# Mutations in a minibinder against a DUF1748 protein

The target is a DUF1748-domain-containing protein from Kickellomycotina fungi. Its site is largely helical, mixing aromatic and aliphatic side chains with polar and charged ones.

Target sequence: MGFFSKTLHVAIDALLVSTSLAGIKSSTGWAFKYHTLTEDKNIQKYIQNYLYCGEYTLDQAAKLMQKYPDFFEKSSK

Starting binder, 74 residues forming two helices: SSKMRPFMIDFNEILIEVLKMQIAILEELVESLKESGDEEAYEEAKAELEYAKDNLEEAEEVLEELEEEEEEES

The two are predicted to dock like this:
């Protein structure tokens, strides 16, 4: 019973975190220094893959917003 | 709104691609943990993988329904 709830939170949290980091990098220039976080190459690879997934999500979301100007508008920064 | 269904179709297509990427990551993690012998981590990763696969199936079903409804109205 508890595994179902925990699994949901972990999977969503990882994608949410990676997409948020991509958004922060895009808006501020600050990036996560995962290369120095750990020496385990397998952990570095999994972090890198999730960060790429976050970048993909952000890019696709931006393209989606451009396609639907009835719902989204470009904000002045 | 008249633009809502095309938007939901495009959104679901992106979601499906993201879920496929997540599944690929988790499949590699499960195999790595199987070799390491960490039984508890292995079982947790398997549960996450199965949950992601269930989400993918659900997203594909939602997309199919949306595409059928769009076809009927066009």
């Amino acid at each position: 019973m508890g595994f179902f709830s925990k699994t949901l939170h972990v999977a969503i949290d990882a994608l949410l975190v990676s997409t948020s980091l991509a958004g922060i990098k895009s808006s501020t220039g600050w990036a996560f220094k995962y290369h120095t976080l750990t020496e385990d190459k397998n952990i570095q690879k999994y972090i890198q893959n999730y960060l790429y997934c976050g970048e993909y999500t952000l890019d696709q979301a931006a393209k989606l917003m451009q396609k639907y100007p009835d719902f989204f508008e470009k904000s002045s920064k | 709104s008249s633009k809502m269904r095309p938007f939901m179709i495009d959104f679901n297509e992106i979601l499906i691609e993201v879920l496929k990427m997540q599944i690929a990551i988790l499949e590699e993690l499960v195999e790595s943990l199987k070799e390491s012998g960490d039984e508890e981590a292995y079982e947790e990763a398997k549960a996450e993988l199965e949950y992601a696969k269930d989400n993918l199936e659900e997203a594909e079903e939602v997309l199919e329904e949306l595409e059928e409804e769009e076809e009927e109205e066009s």

All structures and binding effects here are computed, not measured. Each variant is built on and compared with the baseline, the best design so far.

## Met4Trp/Glu17Leu/Ser32Asn

In the binder's first helix, Met4 rests on target Phe71, Glu17 lies against target Tyr56, and Ser32 grazes target Tyr46. Basically, these mutations push predicted binding sharply downward. No reliable binding arrangement emerges, so contacts cannot show which change is responsible.

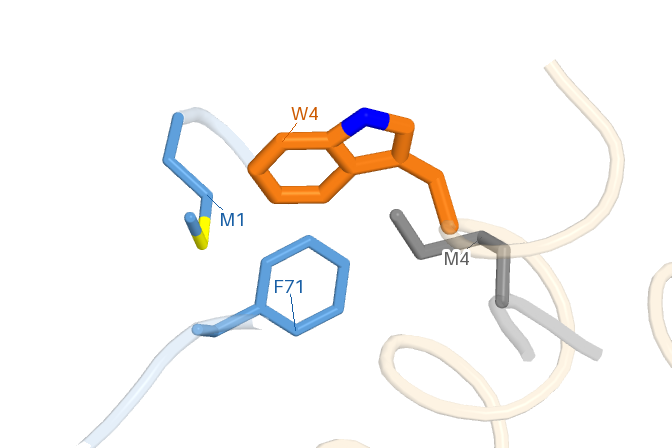
Met4Trp near target Met1 and Phe71, with the old side chain gray, the new one orange and target residues blue. The close-ups each come from a single predicted structure, whose polar contacts are dashed; only those that persist from model to model count as bonds in the text.

## Pro6Ala/Phe7Asp/Gln22Met

Binder Pro6 meets target Tyr68, Phe7 nestles among target Leu64, Tyr68, Phe71 and Phe72, and Gln22 touches target Leu15. Due to these mutations, the modelled interaction is severely undermined. The binder cannot be placed with confidence. Putting aspartate into a hydrophobic cluster is a plausible cause, though it is not tested alone.

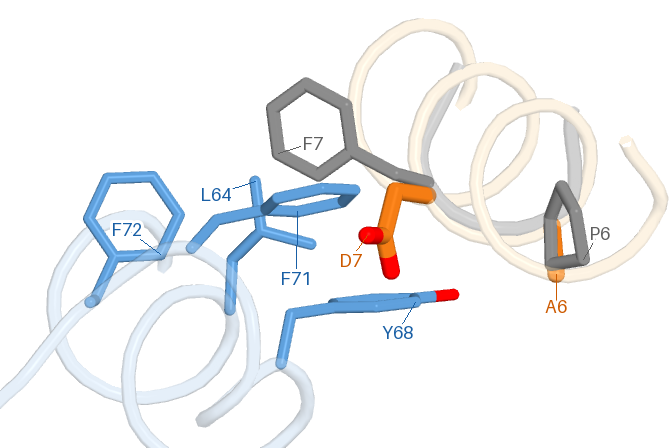
Phe7Asp and Pro6Ala, overlaid on the baseline's pose, with target Leu64, Tyr68, Phe71 and Phe72.

## Ser32Asp

Binder Ser32, late in the first helix, only brushes target Tyr46. The Ser32Asp variant is expected to bind more tightly than the baseline, and replaces it. Aspartate forms a salt bridge with target Lys45 and a hydrogen bond with target Tyr46, which probably anchor this end of the helix. Binder Gln22 also gains a hydrogen bond to the backbone of target Ala11.

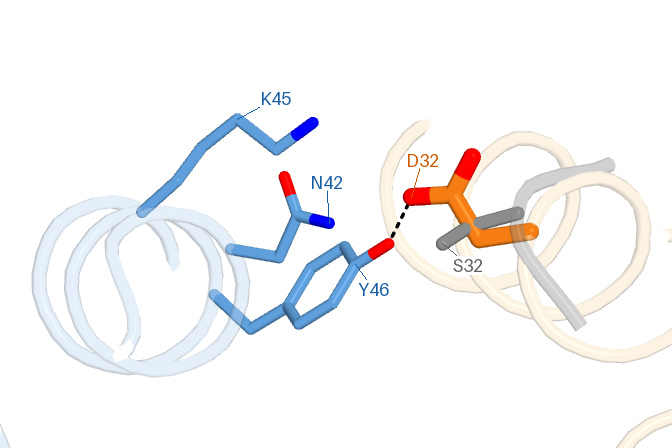
Ser32Asp with target Asn42, Lys45 and Tyr46.

## Ala59Leu

Ala59, in the binder's second helix, has no lasting target contact. Following Ala59Leu, the target is predicted to be bound less well than by the baseline. Leucine finds no steady partner either. Binder Gln22 gains target Tyr50 while binder Glu28 loses target Tyr46, so the added bulk may act indirectly.

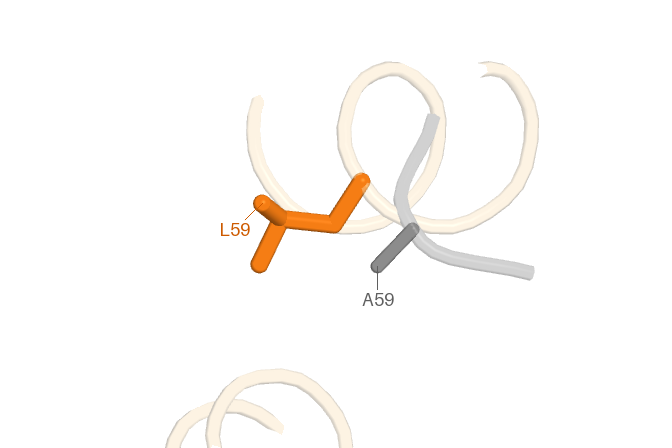
Ala59Leu, with no target residue close enough to draw.

## Asp54Glu

Binder Asp54, also in the second helix, does not engage the target. On this prediction, Asp54Glu would make binding about the same. Glutamate keeps the charge and stays out of the interface, which likely explains the tolerance. The baseline retains Asp54.

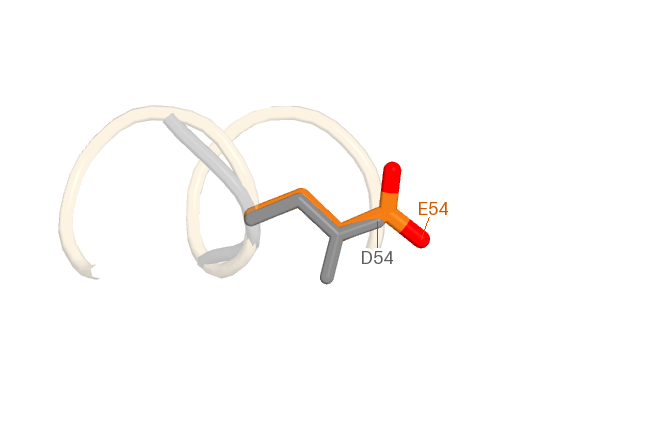
Asp54Glu, with no target residue in drawing range.

## Leu26Met

Binder Leu26 lies against target Ala11. Against the target, the Leu26Met variant is predicted to perform on par with the baseline, and is not kept. Methionine preserves that contact, apparently serving as an equivalent hydrophobic side chain.

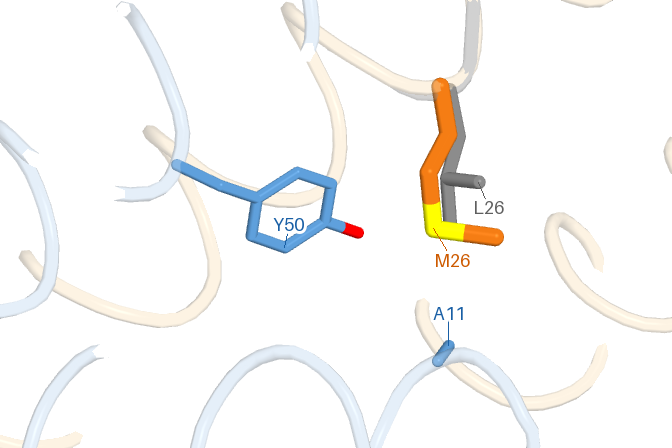
Leu26Met with target Ala11 and Tyr50.

## Pro6Glu/Val18Ala/Glu44Arg

Binder Pro6 contacts target Tyr68, Val18 sits against target Leu15 and Tyr56, and binder Glu44 has no steady partner. Basically, the combination pushes computed binding downward. Glu6 keeps proline's contacts and Arg44 stays unengaged, but Ala18 loses target Tyr56. The binder shifts, bringing its Met8 onto target Phe3, Phe4 and Thr7 and drawing its Gln22 off target Ala11 and Leu15. The losses may outweigh the gains, but no single mutation can be blamed.

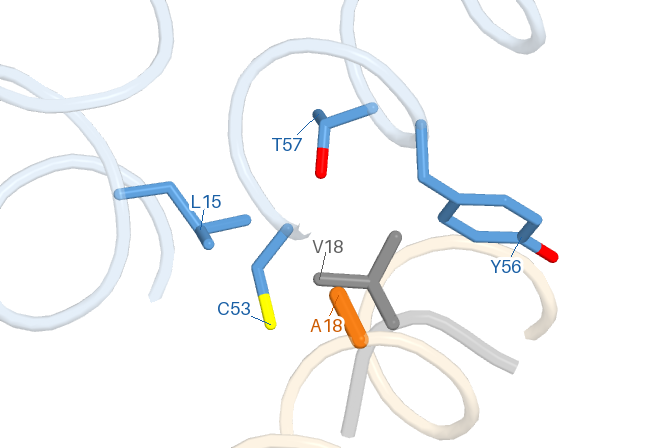
Val18Ala with target Leu15, Cys53, Tyr56 and Thr57.

## Glu28Val

Binder Glu28 forms a salt bridge with target Lys45 and leans on target Tyr46. Due to Glu28Val, the predicted interaction is undermined. Valine only skims the tyrosine and cannot pair with the lysine, suggesting that this position needs reach and negative charge.

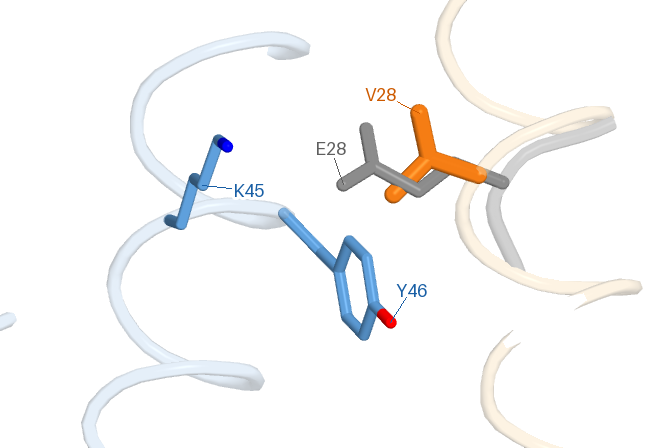
Glu28Val with target Lys45 and Tyr46.

## Glu48Arg

From the binder's second helix, Glu48 hydrogen-bonds to target His9 and to the backbone of target Val10 and Ala11. The Glu48Arg variant is expected to bind less tightly than the baseline. Arginine merely grazes target Ile12, and the binder shifts. A carboxylate can accept hydrogen bonds from backbone amides whereas arginine's side chain is a donor, which probably explains the loss.

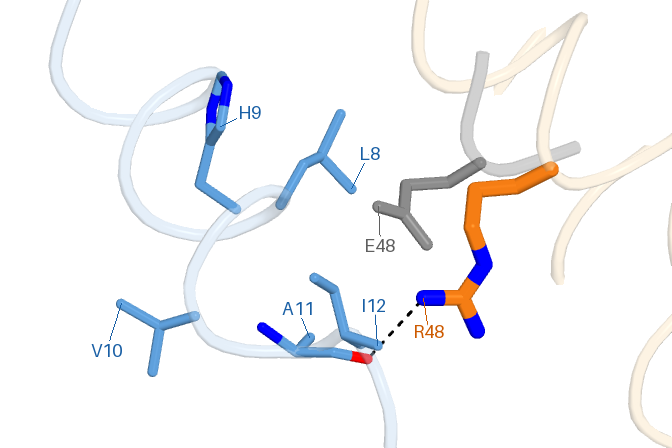
Glu48Arg with target Leu8, His9, Val10, Ala11 and Ile12.

## Gln22Arg

Binder Gln22 touches target Ala11 and Leu15 and hydrogen-bonds to the alanine's backbone. Following Gln22Arg, modelled binding is worse than the baseline's. Arginine scarcely contacts target Ala11 and Ala14, and the binder moves. A long, charged side chain seems ill suited to this mostly nonpolar patch.

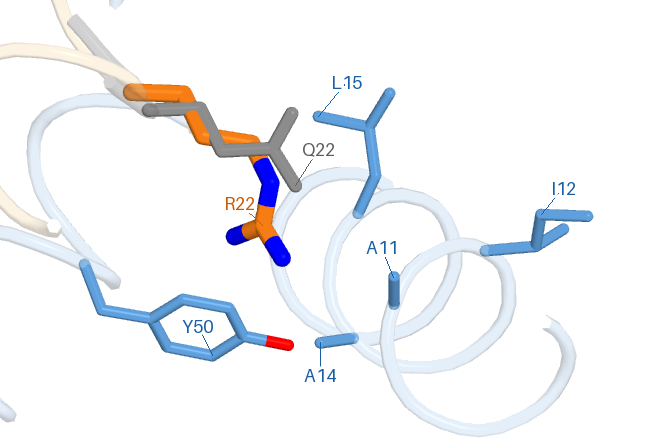
Gln22Arg with target Ala11, Ile12, Ala14, Leu15 and Tyr50.

## Ile25Ser

Binder Ile25 presses against target Asn49 and Tyr50. On this prediction, Ile25Ser would make binding stronger, so it joins Ser32Asp in the baseline. Serine sits against target Tyr46 as the binder repositions. Binder Met8 now reaches target Phe4 and Thr7, and binder Phe11 also meets that threonine, although binder Phe7 loses target Phe71 and binder Gln22 loses target Ala11. The smaller side chain may let the helix settle into a better overall fit.

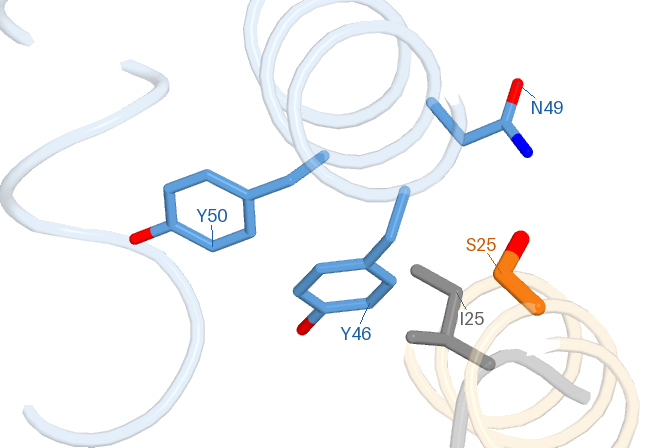
Ile25Ser with target Tyr46, Asn49 and Tyr50.

## Leu26Lys/Leu66Met/Glu69Ser

Binder Leu26 now rests on target Tyr46, while Leu66 and Glu69, late in the second helix, contact target Phe3. Against the target, this variant is predicted to perform worse than the baseline. Lys26 adds a hydrogen bond to the tyrosine, but Met66 and Ser69 let go of the target. The binder shifts, and its Met8 and Phe11 lose target Thr7. Poorer packing near the target's N-terminus is a likely cause, though the mutations' effects cannot be separated.

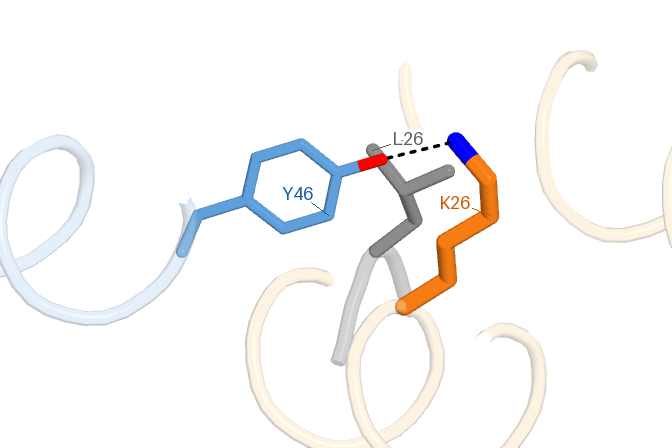
Leu26Lys with target Tyr46.

## Asp10Glu/Val18Ala/Tyr51Met

Binder Asp10 engages target Leu64, Lys67 and Tyr68, Val18 touches target Leu15, Cys53 and Tyr56, and Tyr51 hydrogen-bonds to target Asp13. Basically, these mutations push predicted binding upward, and all three enter the baseline.

Glu10 keeps the salt bridge to target Lys67 and the hydrogen bond to target Tyr68. Ala18 gives up target Cys53, and Met51 has no stable contact. Elsewhere, binder Ile14 gains target Thr57 and binder Gln22 hydrogen-bonds to target Tyr46. Better seating of the first helix may be responsible, but the credit belongs to the set: Val18Ala also appears in an earlier variant that fares worse.

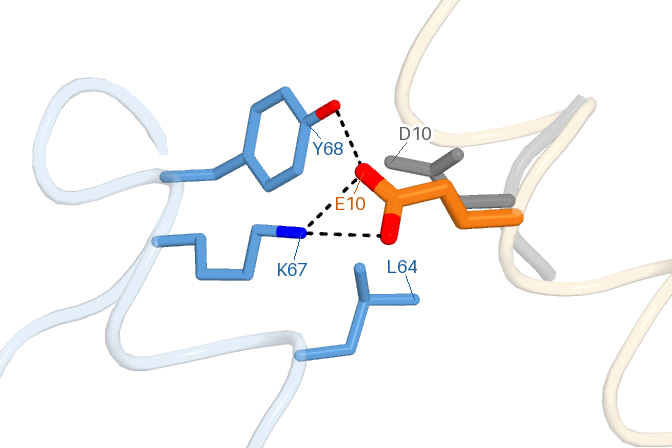
Asp10Glu with target Leu64, Lys67 and Tyr68.

## Glu17Thr

Binder Glu17 lies along target Tyr56. With Glu17Thr, the computed interaction is essentially undisturbed. Threonine still touches the tyrosine, suggesting that charge matters little here, although binder Ala18 loses its contacts. The baseline keeps Glu17.

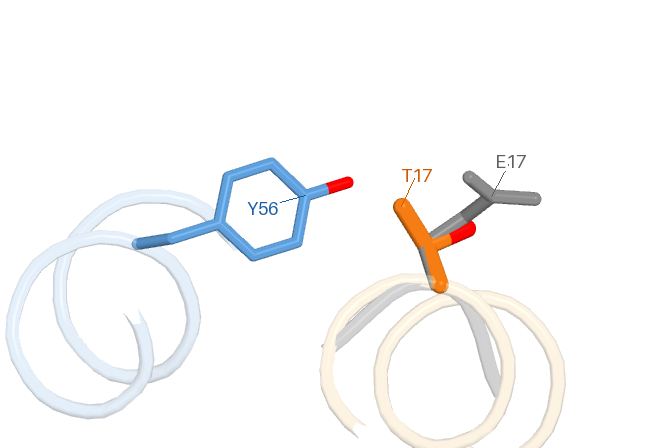
Glu17Thr with target Tyr56.

## Lys3Tyr

Lys3, in the binder's opening loop, touches target Tyr68 and Phe71 and forms a salt bridge with target Asp70. The Lys3Tyr variant is expected to bind about as well as the baseline, and is not adopted. Tyrosine retains only target Phe71, so the salt bridge may contribute little, or aromatic packing may offset its loss.

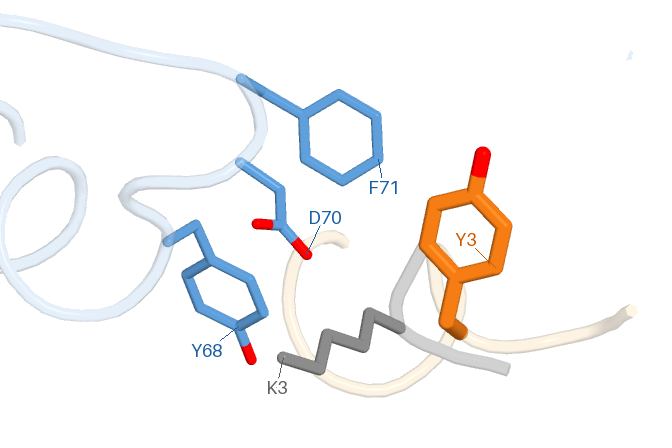
Lys3Tyr with target Tyr68, Asp70 and Phe71.

## Ala41Arg

Binder Ala41, early in the second helix, just reaches target Ile43. Following Ala41Arg, the target is predicted to be bound about as well as by the baseline, which stays unchanged. Arginine makes fuller contact with the isoleucine, but this apparently adds little.

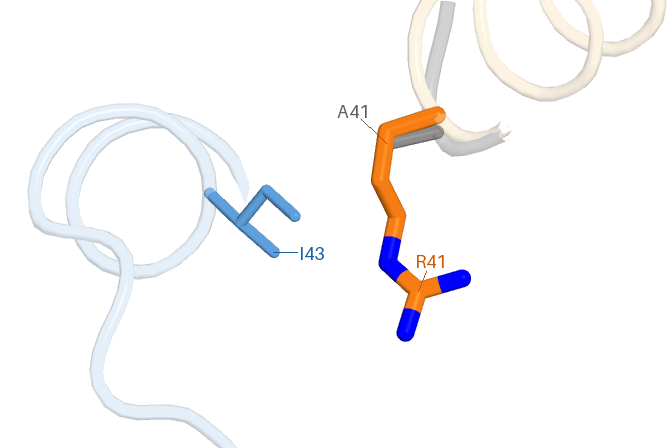
Ala41Arg with target Ile43.

## Asp10Glu/Val18Ala/Ile25Ser/Ser32Asp/Tyr51Met

The best design carries these five mutations. Its predicted binding is far better than the starting design's, and its interface is modelled with confidence.

Final sequence: SSKMRPFMIEFNEILIEALKMQIASLEELVEDLKESGDEEAYEEAKAELEMAKDNLEEAEEVLEELEEEEEEES

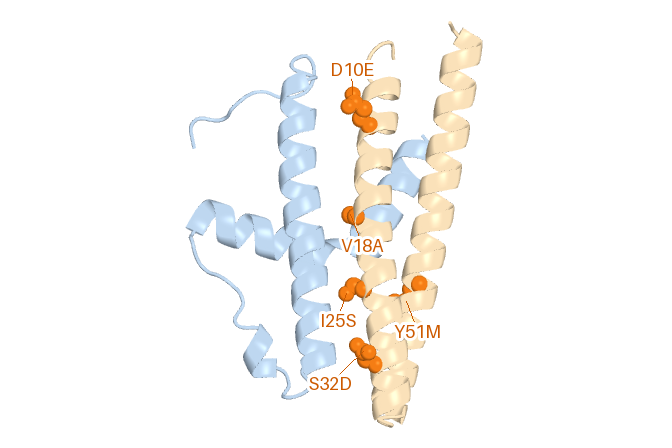
The final complex, with the target pale blue, the binder pale orange and side chains that differ from the start as orange spheres.

## What this target wants from a binder

The predictions favor a long first helix with a hydrophobic face. Binder Phe7 lies among target Leu64, Tyr68 and Phe72, while binder Ile14 and Met21 follow the target helix from Tyr52 to Leu64. Binder Met8, Phe11 and Leu15 cover the target's N-terminal region, where binder Val62 and Leu66 also meet target Phe3.

Acidic side chains are favored at binder positions 10 and 28, opposite target Lys67 and Lys45. Aspartate is also favored at binder position 32, although it ultimately touches only target Asn42. A small serine suits binder position 25, ending up hydrogen-bonded to target Asn49, and glutamine suits position 22. Binder positions 3, 17, 41 and 54 tolerate the substitutions tried.

In the binder, the predictions argue against valine at 28, leucine at 59, and arginine at 22 or 48, though Glu48's contacts belong to an earlier pose. Less certainly, because those mutations come in groups, they disfavor a charge at position 7 and changes that release target Phe3.